# Fitting a nanobody to an SseB N-terminal domain

The surface covered by this nanobody consisted of a helix and the strands beside it, with a leucine-rich patch between them and charged side chains along the helix. It belonged to the SseB protein N-terminal domain-containing protein of Streptosporangium saharense. All structures and outcomes described here were predicted by a structural model, and although plausible, none was verified by experiment.

Target sequence: MTSALFVPVRRGRIANSLRLFTTPGGERIVAAFTSSARLRFVLGVGHPWVRLAYPALRALIRELEVDRVVVDPVAMPIRRHHGRSVA

Starting nanobody: EVQLVESGGGLVQPGRSLTLSCAASGFTFGDSVLGWYRQAPGKQRELVAAILEGITIYADSVKGRFTISRDNAKNSIYLQMNSLRPEDTALYYCAIKEYNDGGNRYTDDKGYWGQGTQVTVSS

Predicted starting complex, target first:
């Protein structure tokens, strides 16, 4: 069985939207975490998230031309993409 | 048999709003990616917005202006389009794409598509 990941989102009025990040090289990525503690460490206390299995996450993002999914980023240089980020 | 019927397109001035609707039949929304796509003349079809399990994604060009939603009771998907621009002019398609939950592979080209509804944003 596939384990669900903690996937960062931004709150929306009707639904939560998936957060995307852009590396310094222009690569579009999705970050996902194996625990909420790791997510909070990288993105801050109170950053909203949802649980989503990896196959479901992959299916959702294939149409966005996301270059890759990064699981448990810790010291990754992540640039903002029209939103807030820490790194 | 899965059928998707889009409606709500039309001709509008820049800065105005439209709501697109997609009625689905022969399908229960379950474990599927529900989406809106668009194709302008001479361009490839592109994702506008998608929703899976209450999680949404948007193309950068529409983020903050468009909102996808679904109504499971009505088996319908909606796209609220605000602050329309001429570059939003396109044929808009509703799509349902299944992903591999119990099979061997997932393909982005497999899915069910509507016939499209035209949106034209012009002075």
């Amino acid at each position: 069985m596939t384990s669900a990941l903690f996937v960062p989102v931004r709150r929306g009025r009707i639904a939560n939207s998936l957060r995307l990040f852009t590396t310094p090289g222009g690569e579009r990525i999705v970050a996902a975490f194996t625990s909420s503690a790791r997510l909070r460490f990288v993105l801050g206390v109170g950053h909203p998230w949802v649980r989503l299995a990896y196959p479901a996450l992959r299916a959702l993002i294939r149409e966005l031309e996301v270059d890759r999914v990064v699981v448990d980023p810790v010291a990754m240089p992540i640039r903002r993409h029209h939103g807030r980020s820490v790194a | 048999e899965v059928q998707l019927v889009e409606s709500g397109g039309g001709l509008v001035q820049p800065g105005r709003s439209l709501t697109l609707s997609c009625a689905a039949s022969g399908f229960t929304f379950g474990d599927s990616v529900l989406g809106w796509y668009r194709q302008a003349p001479g361009k490839q079809r592109e994702l506008v917005a998608a929703i899976l399990e209450g999680i949404t994604i948007y193309a950068d060009s529409v983020k903050g202006r468009f909102t996808i939603s679904r109504d499971n009771a009505k088996n319908s998907i909606y796209l609220q389009m605000n602050s329309l621009r001429p570059e939003d002019t396109a044929l808009y398609y509703c799509a349902i794409k299944e992903y591999n939950d119990g099979g061997n592979r997932y393909t982005d080209d497999k899915g069910y598509w509507g016939q499209g509804t035209q949106v034209t944003v012009s002075s």

Numbering runs sequentially along each chain rather than by an antibody scheme. At the start, the binder's CDR2 residues L52, I55 and I57 covered the hydrophobic patch around target L18 and L60, while binder T56 made backbone hydrogen bonds with target N16 and L18. Binder V33, Y99 and Y106 lay along the helix, and binder K97 formed a salt bridge with target E63.

Each design was made from, and compared with, the best one so far, called the template. All substitutions were in the binder.

## 1. Y99L and D108Y

The CDR3 pair Y99L and D108Y came out far behind in the prediction. Binder Y99 had rested on target P55, A56 and A59, whereas binder D108 had no stable contact. The design could not be placed reliably, perhaps because leucine covered those small helix residues less well than a broad ring.

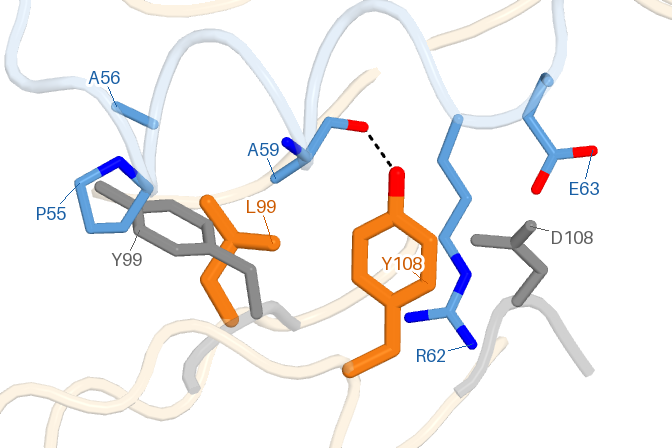
Y99L and D108Y near target P55, A56, A59, R62 and E63, with old side chains gray, new ones orange and target residues blue. Dashes in these pictures mark polar contacts in a single prediction; some don't hold up in repeat predictions, and the text doesn't count them.

## 2. I55L and I57T

With I55L and I57T in CDR2, the nanobody was a much poorer predicted binder. Both isoleucines had touched target L18 and L60, and no dependable binding position emerged after their replacement. Threonine offers less hydrophobic surface, but its effect could not be separated from the altered branching at binder position 55.

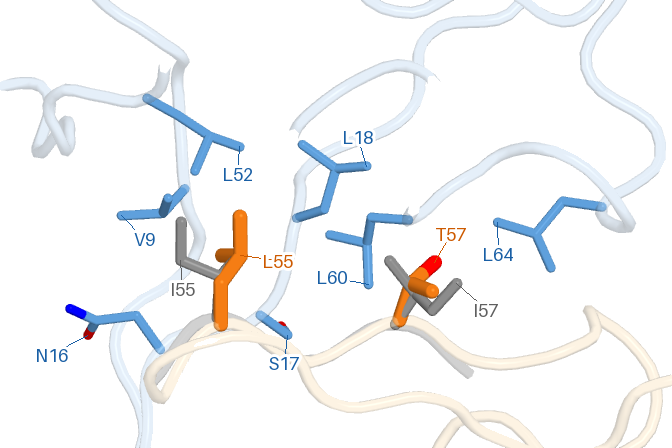
I55L and I57T beside target V9, L18, L52, L60 and L64.

## 3. E53I and G54F

The design carrying E53I and G54F was predicted to bind far more weakly. These CDR2 positions had only grazed the target, near its L52 and A56 and its A15 and N16, respectively. The new complex was too uncertain to interpret, though losing glycine may have restricted the loop's backbone.

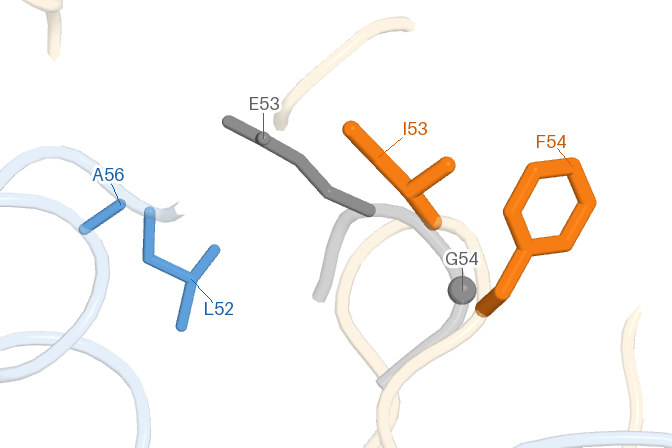
E53I and G54F with target L52 and A56.

## 4. E53I, I55L, I57M and D108H

Combining E53I, I55L, I57M and D108H put the design well behind in the prediction. Of the four original residues, only binder I55 and I57 had been firmly engaged, both on the leucine patch. Their replacements were also hydrophobic, yet the model found no convincing fit. The starting nanobody remained the template.

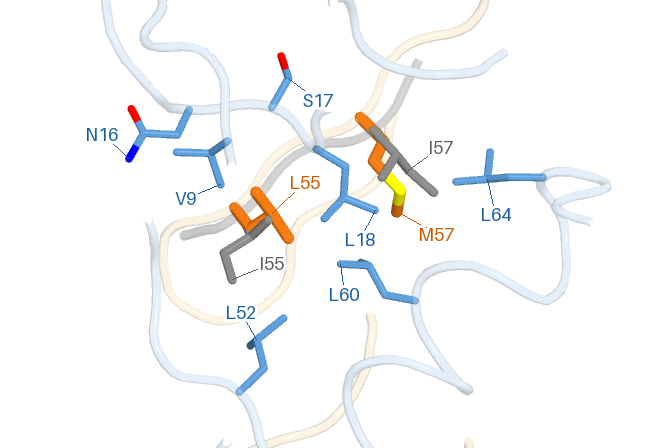
I55L and I57M near target S17, L18, L52, L60 and L64.

## 5. Y58F and K97R

Y58F and K97R together gave a better predicted binder, which became the template. In CDR3, R97 kept the salt bridge with target E63, although it approached the like charge of target R62. Arginine's broad charged group may have engaged the glutamate more favorably.

In CDR2, F58 brushed target S17 and L64, where tyrosine had brushed only the latter, and binder E53 settled against target L52. Either substitution could have supplied the gain.

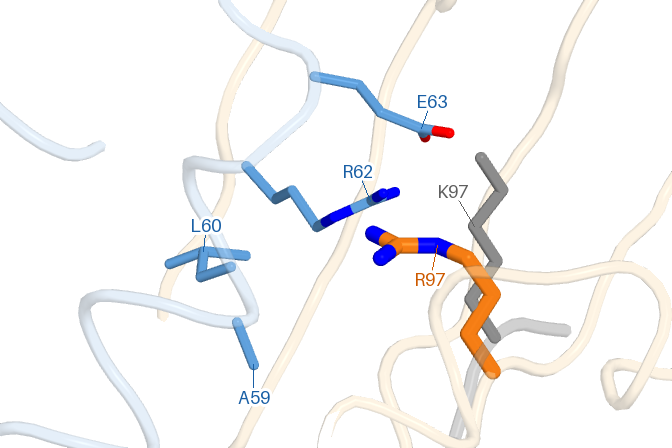
K97R beside target A59, L60, R62 and E63.

## 6. R97K and Y106W

Pairing the reversion R97K with Y106W weakened predicted binding. Binder K97 still paired with target E63 and avoided the close like charge, while W106 in CDR3 reached target R62 as well as A59, the tyrosine's contact. These seemingly favorable changes did not explain the loss.

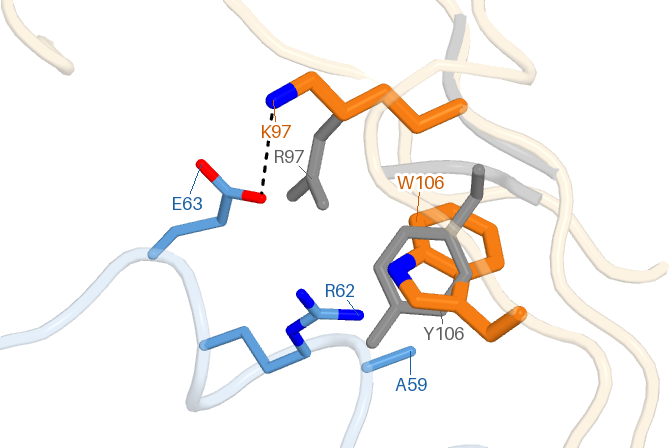
R97K and Y106W near target A59, R62 and E63, with the old binder overlaid on the new pose.

## 7. Y99F and Y106T

The design with Y99F and Y106T came out behind in the prediction. Binder F99 preserved the ring contacts with target P55, A56 and A59, but the short T106 lost the tyrosine's hold on target A59. That made Y106T the likelier cause, although it was not tested alone.

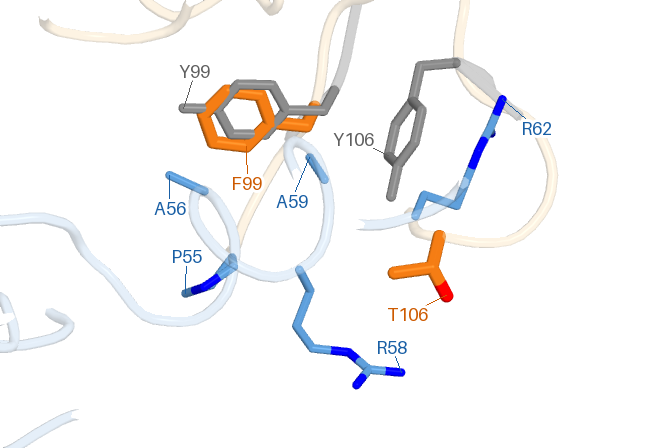
Y99F and Y106T along target P55, A56, R58, A59 and R62.

## 8. E53D and I57N

Much weaker binding was predicted for E53D with I57N. Binder E53 had leaned on target L52, and binder I57 on target L18, L60 and L64. Shortening one side chain while making the other polar may have been too disruptive for this template, but there was no reliable complex to inspect.

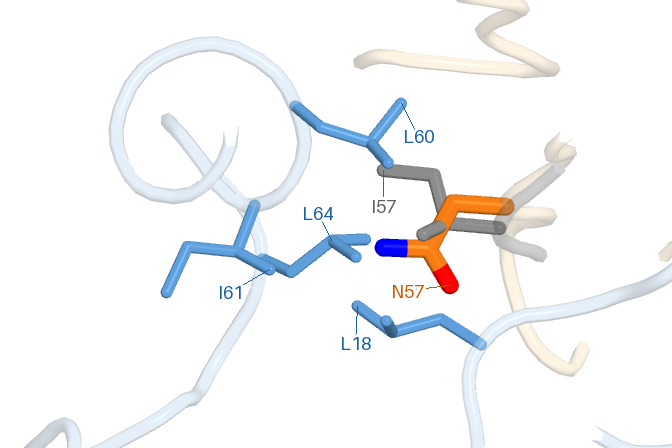
I57N with target L18, L60, I61 and L64.

## 9. V33I and T107I

V33I and T107I made a poorer predicted binder. In CDR1, V33 had touched target A59 and L60, but the larger isoleucine kept only A59, suggesting a site sensitive to size. Binder position 107 had no lasting contact in either form, and a new contact between binder I57 and target E63 evidently did not compensate.

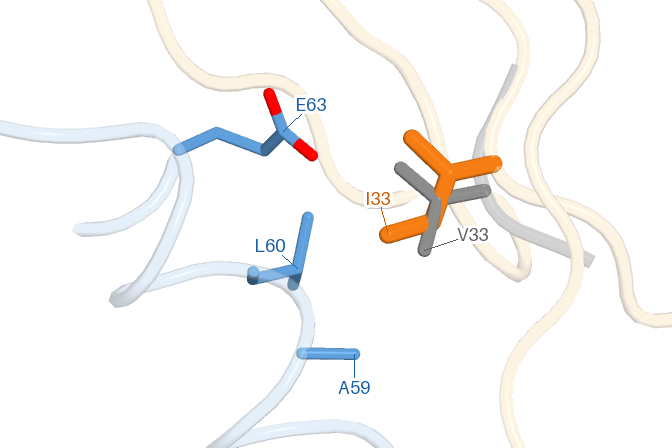
V33I near target A59, L60 and E63.

## 10. I57R, F58Y, R97K and Y106P

The set I57R, F58Y, R97K and Y106P fell far behind in the prediction. It undid design 5, introduced a charge where binder I57 had met three target leucines, and replaced the ring on target A59 with backbone-constraining proline. Any of these could have contributed, and no trustworthy binding position was found.

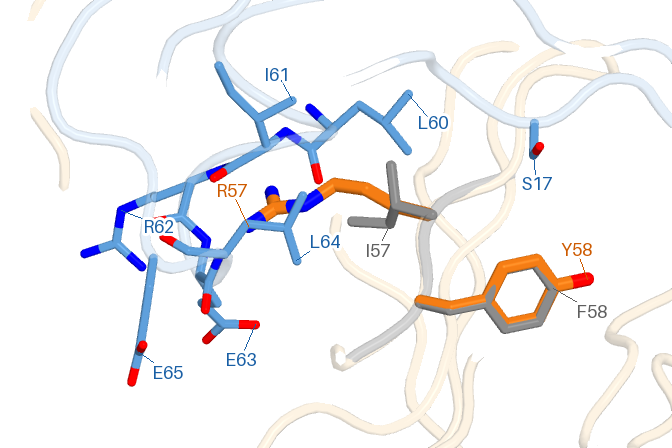
I57R and F58Y, overlaid on the earlier design's pose, near target S17, L60, E63 and L64.

## 11. V33I and F58I

With V33I and F58I, the nanobody was predicted to bind more weakly. This time binder I33 kept target L60 and lost A59, again holding only one of valine's two contacts. Binder I58 lost the ring's light touch on target S17 and L64, and binder I57 drew away from target L18.

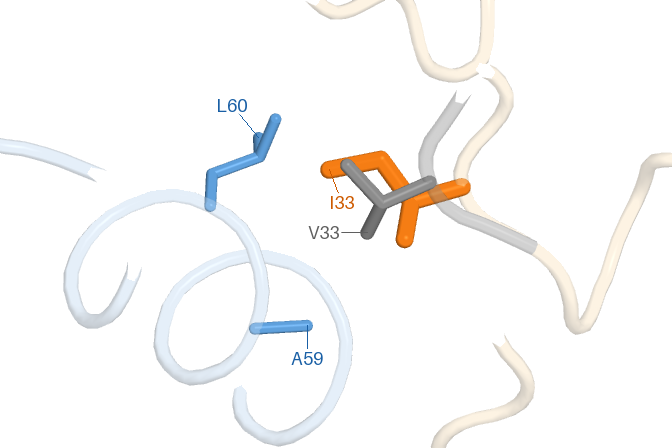
V33I beside target A59 and L60.

## 12. T56N, R97Y, Y106I and T107E

A far poorer predicted binder resulted from T56N, R97Y, Y106I and T107E. Binder T56 had paired with the backbone of target N16 and L18, and asparagine favors strand geometry less than threonine does. The design also removed the charge facing target E63 and the ring on target A59. Its placement was uncertain, leaving these possible causes unresolved.

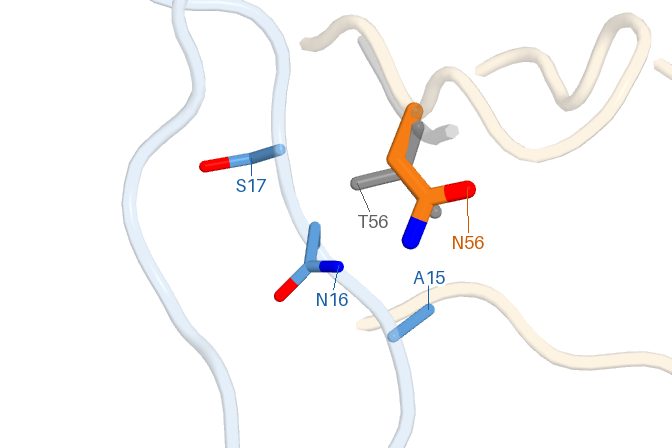
T56N, overlaid on the earlier design's pose, beside target A15, N16 and S17.

## 13. L52M, E53H, F58Q and Y106F

L52M, E53H, F58Q and Y106F together came out behind in the prediction. Binder H53, Q58 and F106 made the same contacts as their predecessors. Binder M52, however, kept target A56 but lost target L60, so the branched leucine may have filled that space better than flexible methionine.

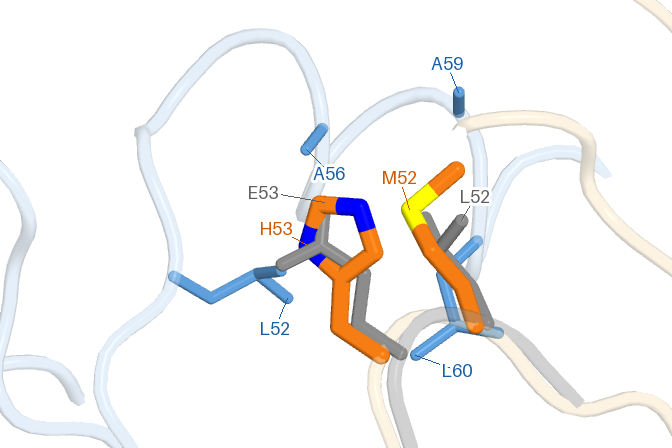
Binder L52M and E53H near target L52, A56, A59 and L60.

## 14. I55Y and T107I

Predicted binding was far weaker with I55Y and T107I. Binder I55 had sat among target L18, V50, L52 and L60, while binder T107 had no regular partner. Tyrosine may have been too bulky for that hollow, though the model gave no clear arrangement to confirm it.

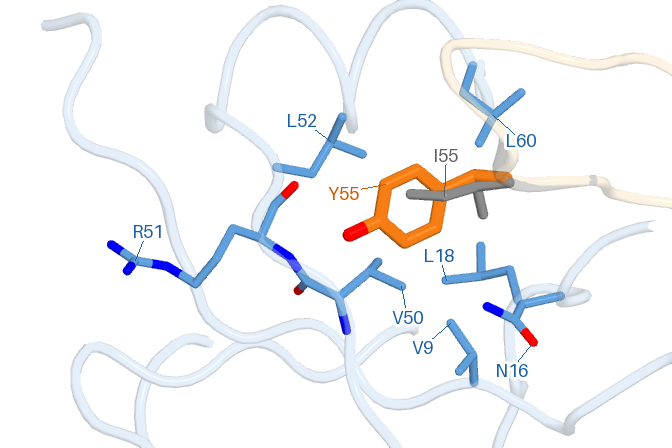
I55Y, overlaid on the earlier design's pose, among target V9, L18, V50, L52 and L60.

## 15. D31N and I55L

The design with D31N and I55L was predicted to bind more tightly and became the template. Position 31 in CDR1 had no stable contact before or after. Binder L55 kept target L18 and L60 and exchanged target V50 and L52 for V9 and S17.

Leucine's shape may have suited the strands better, although an indirect effect of D31N remained possible. I55L had also appeared in designs 2 and 4, so being part of a losing combination had not ruled it out.

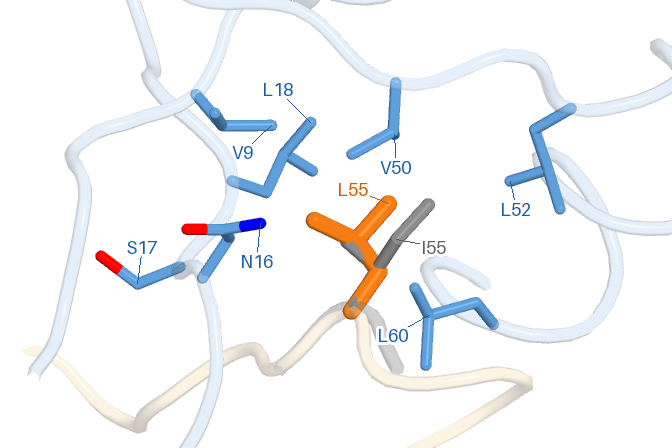
I55L among target V9, S17, L18, V50, L52 and L60.

## 16. I57N, G103S, R105D and G111K

I57N, G103S, R105D and G111K came out ahead in the prediction, and all four entered the template. The nanobody shifted on the target. Binder N57 gave up target L60, kept L18 and L64, added S17, and formed a hydrogen bond to the target's L18 backbone that isoleucine's side chain could not make.

Three previously unengaged CDR3 positions now reached the helix. Binder K111 formed a second salt bridge with target E63, the backbone of binder S103 hydrogen-bonded to target R58, and binder D105 grazed that arginine. Binder V33, L55 and T56 gained contacts with target E63, N16 and A15, respectively. In exchange, the binder's framework Y37 and L47 stopped packing against target E63, and binder G54 lost a backbone hydrogen bond with target N16.

The contrast with design 8 suggested that the value of N57 depended on the accompanying substitutions.

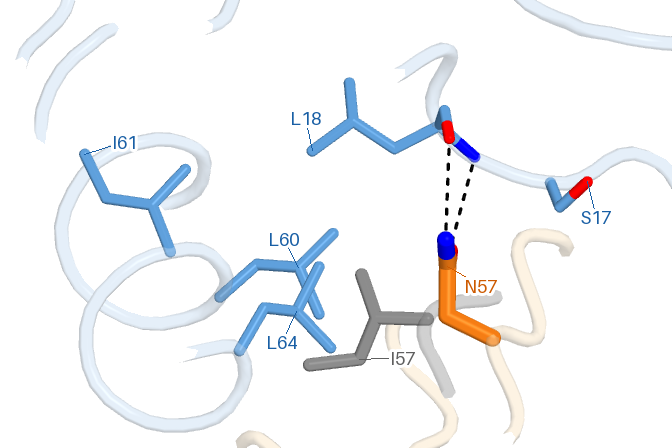
I57N beside target S17, L18, L60, I61 and L64.

## 17. V33L and L55W

V33L with L55W produced a much poorer predicted binder. Binder V33 had fitted against target A59, L60 and E63, and binder L55 against target N16, S17 and V50. The model could not settle on a complex. Both substitutions added bulk, so crowding was plausible, as in designs 9, 11 and 14.

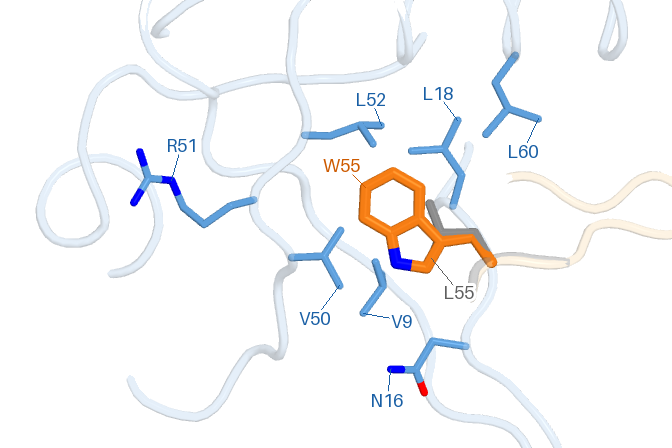
L55W, overlaid on the earlier design's pose, near target V9, N16, L18, V50 and L52.

## 18. N57T and R97K

The prediction placed N57T with R97K far behind the template. Binder T57 touched target L18, L60 and L64 but lost target S17 and the hydrogen bond to the L18 backbone. Binder K97 kept the salt bridge with target E63 and bonded to the backbone of target A59, but lacked arginine's packing along the helix.

Binder Y37 and L47 returned to packing against target E63, binder L55 traded target V50 for L18, and binder V33 and T56 lost target E63 and A15, respectively. This looked like a partial reversal of the shift in design 16.

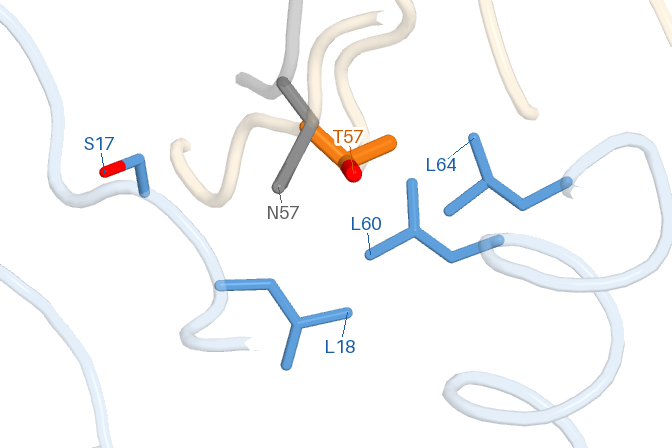
N57T with target S17, L18, L60 and L64.

## What this target wants from a binder

Design 16 was the best overall and a far better predicted binder than the start, with a confidently modelled interface. It carried D31N, I55L, I57N, Y58F, K97R, G103S, R105D and G111K.

Final nanobody: EVQLVESGGGLVQPGRSLTLSCAASGFTFGNSVLGWYRQAPGKQRELVAAILEGLTNFADSVKGRFTISRDNAKNSIYLQMNSLRPEDTALYYCAIREYNDGSNDYTDDKKYWGQGTQVTVSS

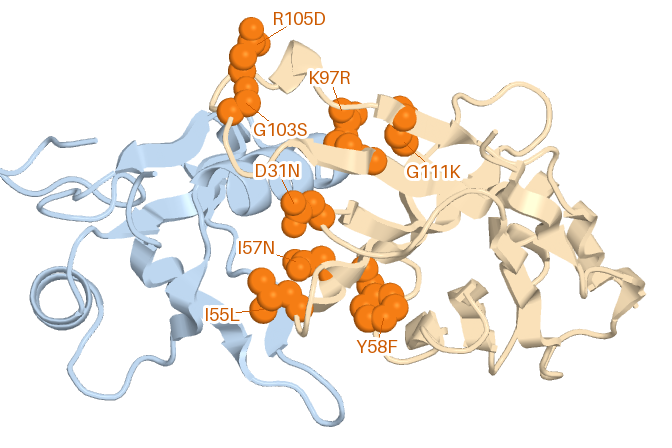
The final complex, with the target pale blue, the binder pale orange and side chains that differ from the start as orange spheres.

On the hydrophobic patch and strands, the predictions favored modest aliphatic side chains at binder V33, L52 and L55. Beside them, they favored hydrogen bonds to the target's backbone from binder T56 and N57, the latter only in company with the CDR3 changes of design 16.

Along the helix, they favored aromatic rings at binder positions 99 and 106, positive charges from binder R97 and K111 facing target E63, and backbone hydrogen bonds from binder S103 and N104 to target R58.

They disfavored designs with extra bulk at binder positions 33 or 55, a large residue replacing G54, threonine or arginine at 57, or loss of either CDR3 ring. Because every design combined substitutions, these preferences for individual positions remained inferences.